A phenylalanine in one of the target's loops is the landmark of this site. The starting minibinder, 73 residues long, meets its ring with side chains from a helix and a strand, and hydrogen bonds to the backbone on either side of it. The target is a ParB/Sulfiredoxin domain-containing protein from Bacteria candidate phyla, possibly just one domain of it.

Target sequence: MKSYVKIVDINQIKQHEQIRKGHLKEIKSQIEADGFINDPIIVDANTMIILDGHHRYNALKQLGLSFSPVFL

Starting binder: MVEEIKKLIKEFVKLRPEKIGLGKVEELEVEEEKGIFQALYKPKGREYKPAFFVLNSLESQAKLLKKNIKKLQ

In silico complex, binder last:
């Protein structure tokens, strides 16, 4: 596999920022229609805090996933 | 059911839906871990791109893939 993305327990990922509910709803709807995302959640390996992908992370969580694709 | 979904993903990606990208797909690999399928593919003349199929059940994955394939045919 030529990918550096790991499949991580979604509950191990930490978020400290507030999200915009309208944008979250849009992202969630897109994922429901597509069934896939092109970009992983970017997370700091030492802290497990999200560096990028906050709305995608929250959308995946609301969709009930136990695991998430993550770039550490 | 994992192998069925891998075949559906390969069919889906080869139909080149807008979000997968433009151009001929030259290389395509699909692997599964923890119910998430990663398609790693290479559009002609470009870097490898991933698509992560992320629905919460294998049944939902298969159903949505079949629906979306039908839309593109």
């Amino acid at each position: 596999m030529k990918s550096y993305v790991k499949i991580v327990d979604i509950n191990q990922i930490k978020q400290h920022e507030q999200i915009r509910k309208g944008h979250l709803k849009e992202i969630k709807s897109q994922i429901e229609a597509d069934g896939f995302i092109n970009d992983p959640i970017i997370v700091d390996a030492n802290t497990m805090i999200i560096l990028d992908g906050h709305h995608r992370y929250n959308a995946l969580k609301q969709l009930g996933l136990s695991f998430s694709p993550v770039f550490l | 059911m994992v192998e069925e979904i891998k075949k559906l993903i390969k069919e889906f990606v080869k139909l080149r839906p807008e979000k997968i990208g433009l151009g001929k797909v030259e290389e395509l690999e699909v692997e599964e871990e923890k119910g998430i399928f990663q398609a790693l593919y290479k559009p002609k003349g470009r870097e490898y791109k991933p698509a992560f199929f992320v629905l919460n059940s294998l049944e939902s994955q298969a159903k949505l893939l079949k629906k979306n394939i039908k839309k593109l045919q």

That phenylalanine is the target's F36. The binder has a helix, three strands and a second helix, and each step alters the working design, meaning the best version so far. All structures and binding effects here are computed, and it would take experiments to confirm them.

## Step 1: L40Y

L40, on the binder's second strand, rests against the target's M1 and K2. With tyrosine in its place, the design is expected to be a weaker binder, so leucine stays. Y40 makes no lasting contact with the target, perhaps because its rigid ring cannot settle where leucine does.

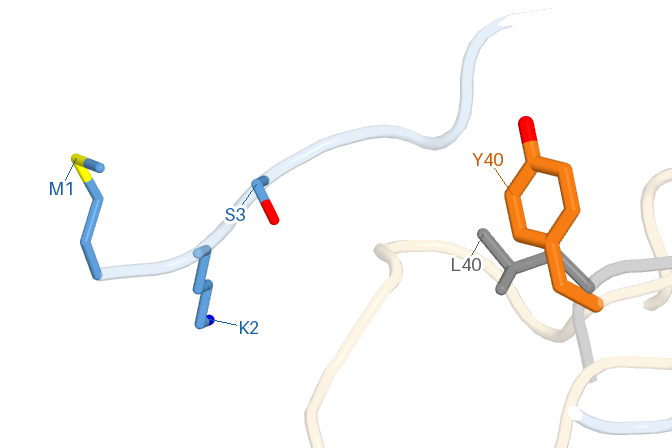
L40Y beside target M1, K2 and S3, with the old side chain in gray, the new one in orange and target residues in blue. Dashes in these pictures mark polar contacts in a single prediction; the text counts only contacts that most of the models share.

## Step 2: F52N

On the third strand, the binder's F52 lies against target V5, I37, N38, D39, P40 and P69, and shares a backbone hydrogen bond with I37. F52N is expected to give a weaker binder and is dropped. Asparagine keeps that bond and adds one to the backbone of target N38, but of the packing only P69 remains. The new bond probably cannot repay the lost nonpolar surface.

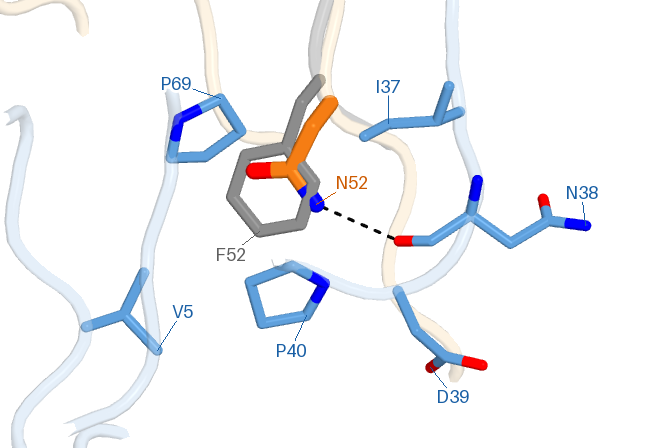
F52N among target V5, I37, N38, D39, P40 and P69.

## Step 3: E31V, E33Q and L64F

The binder's first-strand E31 and E33 touch target M1 and I7 respectively, while its second-helix L64 touches target A33. Changing all three is expected to make a weaker binder, and none is kept. V31 lets go of M1 and Q33 stays on I7. F64 spreads onto target D34 and G35, but binder N68 loses its hydrogen bond to A33. The cost cannot be assigned to any one substitution.

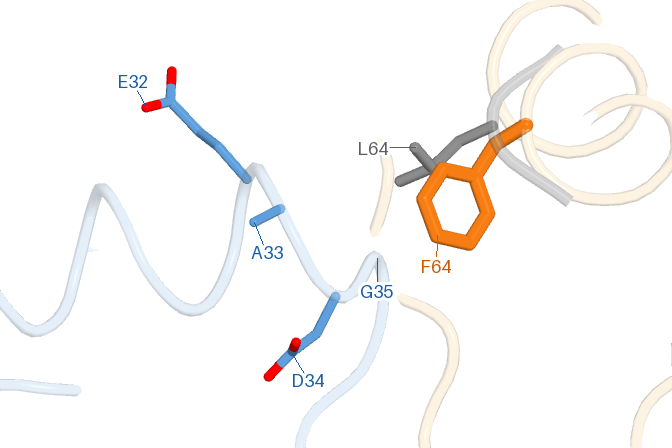
L64F next to target E32, A33, D34 and G35.

## Step 4: F53Y

This substitution adds a hydroxyl to the third-strand ring that leans on the target's F36. A weaker binder is expected, and phenylalanine remains. Y53 still meets F36, so the contacts do not explain the result. One possibility is that the hydroxyl sheds water without finding a partner.

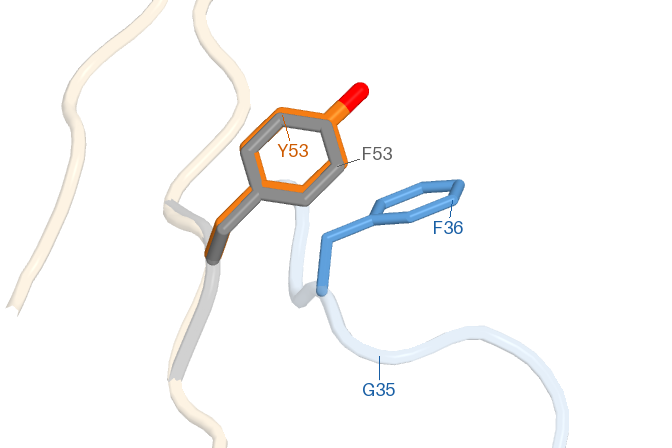
F53Y with target G35 and F36.

## Step 5: K19D

From the binder's first helix, K19 lies against target D34 and F36 and forms a salt bridge with D34. The aspartate version is expected to be a weaker binder and is set aside. D19 has no stable contact with the target. It is probably too short to reach F36, and its negative charge would repel D34.

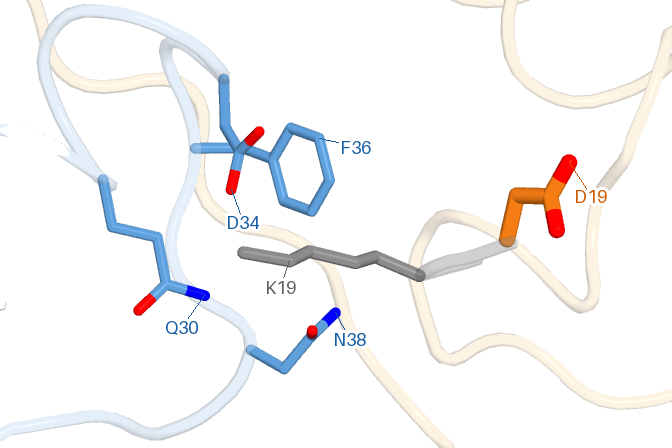
K19D near target Q30, D34, F36 and N38.

## Step 6: E31F

Here the binder's E31, which touches target M1, is replaced on its own. The result is expected to be a weaker binder, so glutamate stays. Like valine before it, phenylalanine fails to hold M1, which suggests that hydrophobicity alone is not what this position needs.

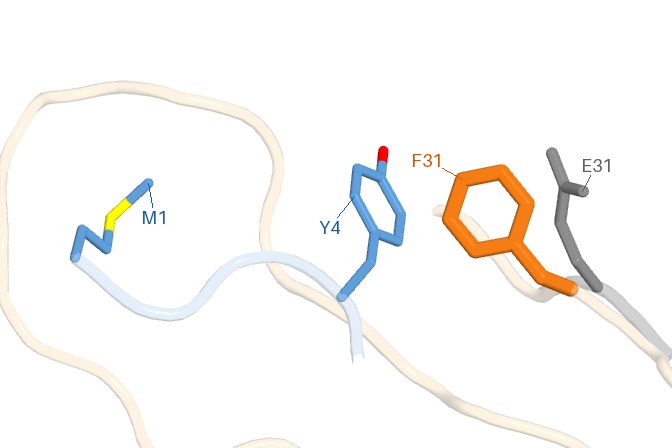
E31F with target M1 and Y4.

## Step 7: A51M

A51, on the binder's third strand, only grazes target F36, I37 and N38. With methionine there, the design is expected to be a stronger binder, and it becomes the working design. M51 settles against F36, although binder P50 loses its backbone hydrogen bond to target N38. The long, flexible side chain likely covers ring surface that alanine cannot reach.

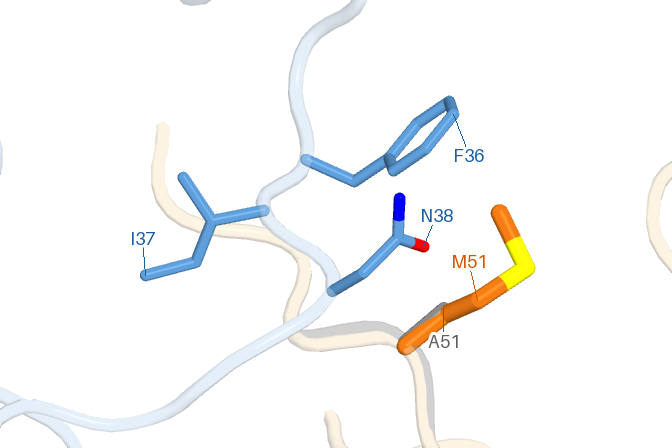
A51M beside target F36, I37 and N38.

## Step 8: L64I

The binder's L64, touching target A33 from the second helix, becomes its isomer isoleucine. Predicted binding is about the same, and the working design keeps leucine. I64 merely brushes target E32 through G35, while binder Q61 gains a hydrogen bond to the G35 backbone. The changes may offset each other.

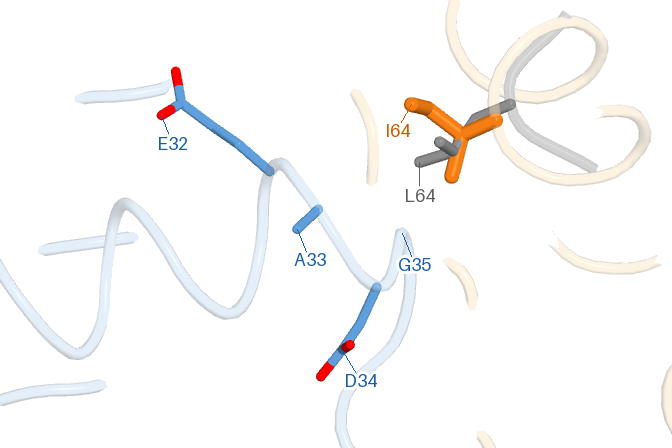
L64I alongside target E32, A33, D34 and G35.

## Step 9: V54L

In the loop after the third strand, binder V54 shares a backbone hydrogen bond with target G35 and nestles against F36, I37, L60, L65 and P69. V54L is expected to be a comparable binder, so valine stays. Leucine preserves the bond and all those neighbors except F36. This hydrophobic patch seems to accept either aliphatic side chain.

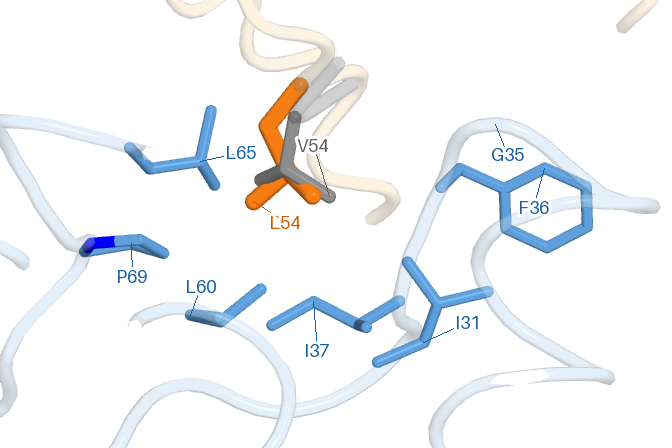
V54L among target G35, F36, I37, L60, L65 and P69.

## Step 10: K34V

K34, in the loop between the binder's first two strands, lies across target I7 and F67. Valine is expected to make a weaker binder and is not adopted. It touches the same residues, so the contacts offer no clear explanation. A short, beta-branched side chain may suit this loop less well.

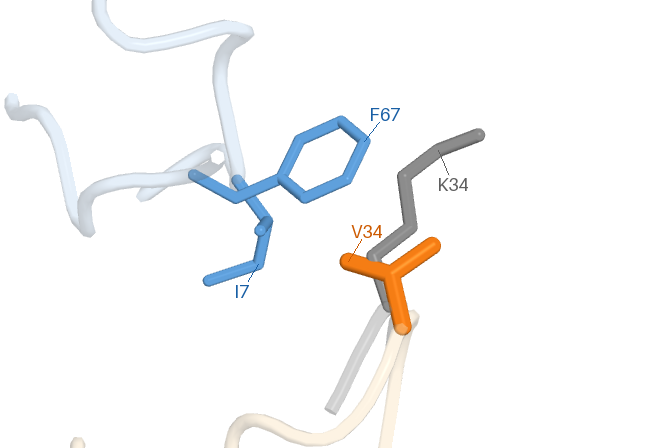
K34V against target I7 and F67.

## Step 11: K34R

The same binder lysine, resting on target I7 and F67, now becomes arginine. The expected binding is essentially unchanged, and lysine is retained. R34 keeps both contacts. Taken with the valine result, this hints that length, positive charge or both matter here.

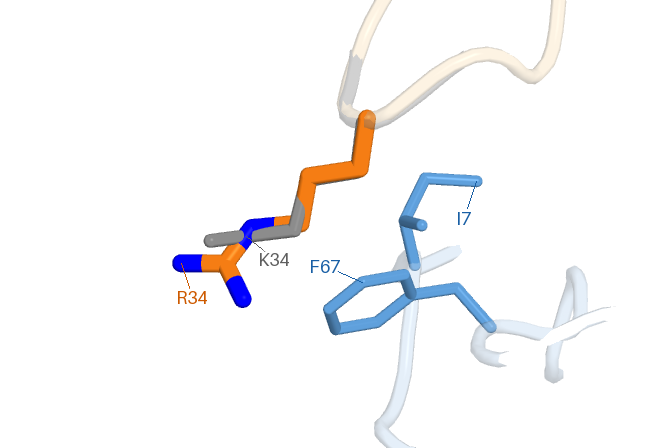
K34R against target I7 and F67.

## Step 12: E32V, Q38G and Q61L

The binder's E32, on the first strand, has no lasting target contact. Its second-strand Q38 touches target M1 and hydrogen bonds to S3, and its second-helix Q61 skims target G35. Together the substitutions are expected to give a much weaker binder, and all are discarded.

V32 and L61 do not engage the target, and G38 loses the S3 bond. Elsewhere, binder F52 slips off target D39, and binder V54 off target P69. Glycine is a plausible culprit because it also tends to destabilize strands, but it is not tested alone.

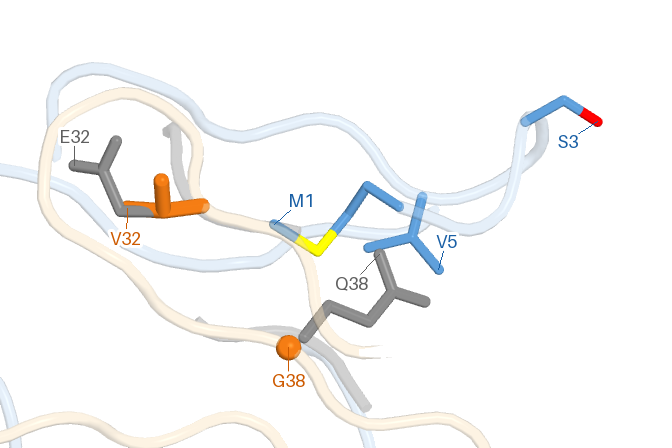
Q38G and E32V with target M1, S3 and V5.

## Step 13: F52A

This substitution trims the binder ring spanning target V5, I37 through P40, and P69 to a methyl group. A far weaker binder is expected, and F52 stays. Alanine retains only the backbone bond to I37 and contact with P69, and binder Q38 and N68 lose their hydrogen bonds to the target. As with asparagine, the backbone pairing survives, which points to the ring itself as an anchor.

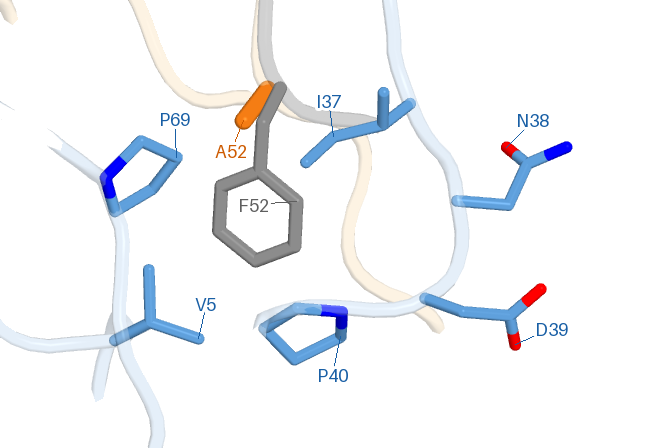
F52A among target V5, I37, N38, D39, P40 and P69.

## Step 14: V54L, L55N and L64I

Binder V54 sits in the patch around target I37, L60 and L65, its loop neighbor L55 touches target G35, and binder L64 touches target A33. This combination is expected to be a stronger binder, and all three substitutions enter the working design.

L54 keeps the backbone bond to G35 and most of valine's neighbors, and I64 rests on A33. N55 only brushes target L65, and binder N56 loses its bond to the backbone of target L63, so the contacts do not readily explain the gain. V54L and L64I each made little difference alone, which suggests a role for L55N or for the combination. Asparagine may favor the loop's shape.

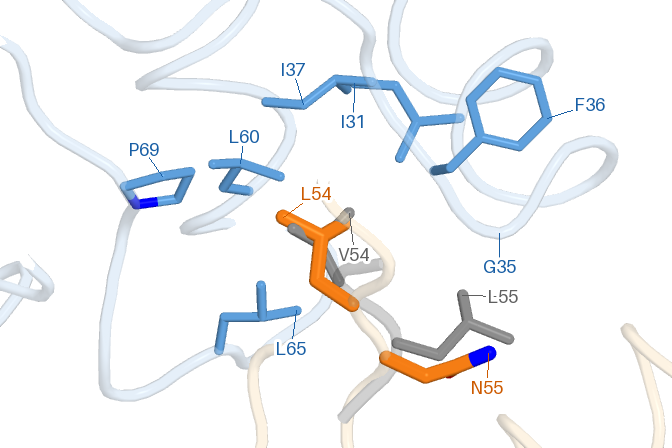
V54L and L55N near target G35, I37, L60, L65 and P69.

## Step 15: M51H, L54Y and N68H

The binder's M51 covers target F36, its L54 occupies the hydrophobic patch, and its second-helix N68 bonds to the backbone of target A33 and D34. The altered design is expected to be a much weaker binder and is dropped.

H51 keeps F36 and adds a hydrogen bond to target N38, while H68 holds D34 but not A33. Y54 bonds to the backbone of target I31 and leaves I37 and P69. Tyrosine may be too long for leucine's seat, though either histidine could share the blame.

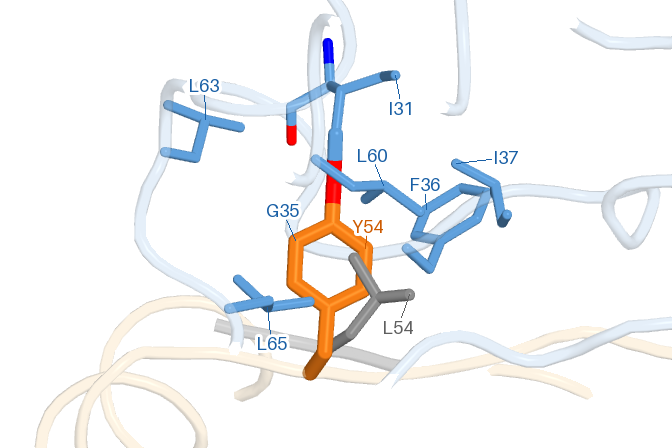
L54Y among target I31, G35, F36, I37, L60 and L65.

## Step 16: F53A, N55H and Q61R

In the working design, binder F53 leans on target F36, binder N55 grazes target L65, and binder Q61 bonds to the backbone of target G35. With all three replaced, the expectation is a far weaker binder, so none carries forward.

H55 remains peripheral and R61 keeps the G35 bond, but A53 scarcely reaches F36. Binder I64 and N68 also lose hold of target A33. Removing the ring beside F36 is a likely cause, although this step does not isolate it.

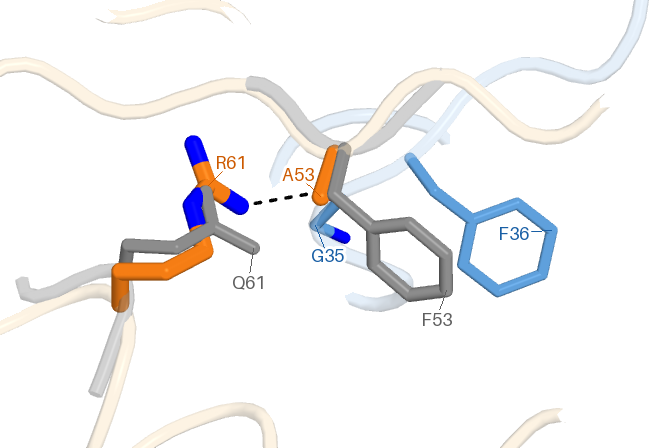
F53A and Q61R with target G35 and F36.

## Step 17: E29Y, M51Y and L54Y

Tyrosine replaces the binder's first-strand E29, which touches target M1, its M51 on target F36, and its L54 in the hydrophobic patch. This design is expected to be a much weaker binder, and the working design stands.

Y29 and Y51 keep their partners. Y54 again shifts toward target I31 and away from P69, and binder I64 again loses target A33. The repetition casts suspicion on L54Y, but both times it comes with other substitutions, including one at M51.

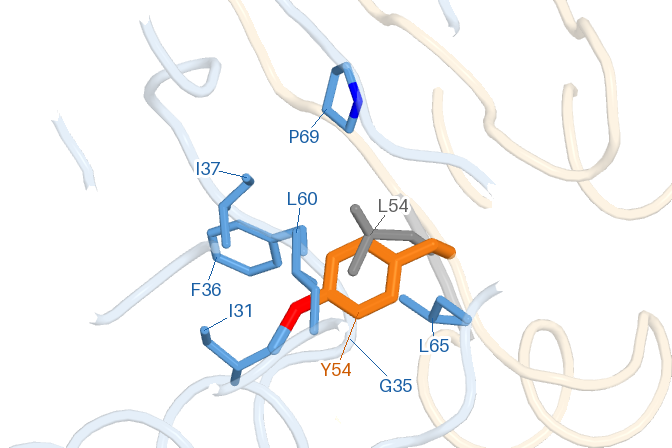
L54Y with target I31, G35, F36, I37, L60, L65 and P69.

## Step 18: E31R, E33A and F52L

Binder E31 and E33 touch target M1 and I7, while binder F52 spans target V5, I37 through P40, and P69. The three substitutions are expected to yield a weaker binder and are not kept.

R31 moves to target Y4, and the new alanine hardly reaches I7. L52 holds much of the ring's territory but gives up V5 and N38. Binder E29 trades M1 for a salt bridge with target K2 and a hydrogen bond to Y4. Reduced packing at position 52 may contribute, as may the rearranged contacts at the target's N-terminus.

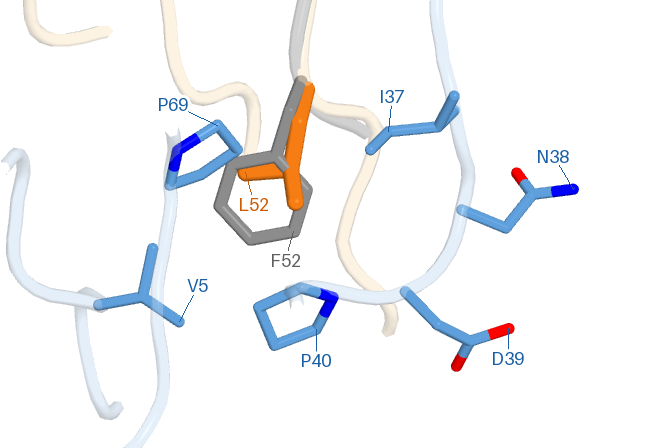
F52L among target V5, I37, N38, D39, P40 and P69.

## What the predictions favor

The best design overall comes from step 14 and carries A51M, V54L, L55N and L64I. It is expected to be a much stronger binder than the starting design, and its interface is predicted with confidence.

Final binder: MVEEIKKLIKEFVKLRPEKIGLGKVEELEVEEEKGIFQALYKPKGREYKPMFFLNNSLESQAKILKKNIKKLQ

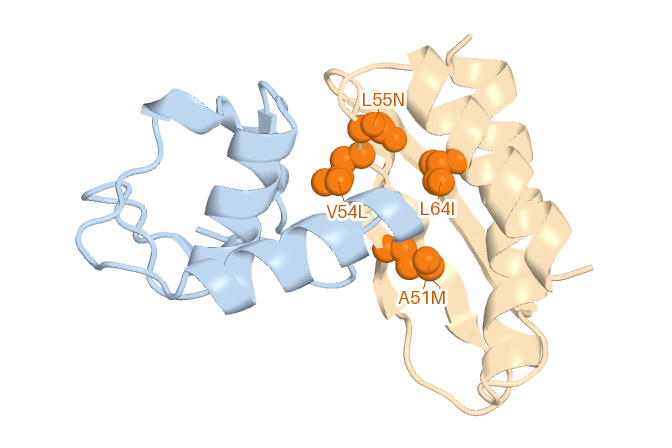
The whole final complex, with the target in pale blue, the binder in pale orange and side chains that differ from the start as orange spheres.

The predictions favor a binder that pairs its backbone with target G35 and I37, through positions 54 and 52, and surrounds that pairing with nonpolar side chains. Position 52 does best with phenylalanine, whose ring reaches from target V5 to P69. Target F36 is best served by methionine at 51 and phenylalanine at 53, joined by binder F12 and R16. Position 54 suits valine or leucine against target I37, L60, L65 and P69.

Around this center, the modelled binder holds the backbone of target A33 through G35 with its polar Q61 and N68, and accepts leucine or isoleucine at 64. Lysine or arginine at 34 lies on target I7 and F67, alongside binder I36. The binder's E31, Q38 and L40 are the preferred residues among those tried facing the target's N-terminus. Lysine is favored over aspartate at 19, although its salt bridge is not part of the final interface.

The predictions argue against small side chains at binder position 52, tyrosine at 40 or 53, phenylalanine at 31 and valine at 34. Tyrosine at 54, alanine at 53 and glycine at 38 are also suspect, though seen only alongside other substitutions. Above all, they favor preserving the close nonpolar fit around the target's F36 loop, even where a polar replacement would add a hydrogen bond.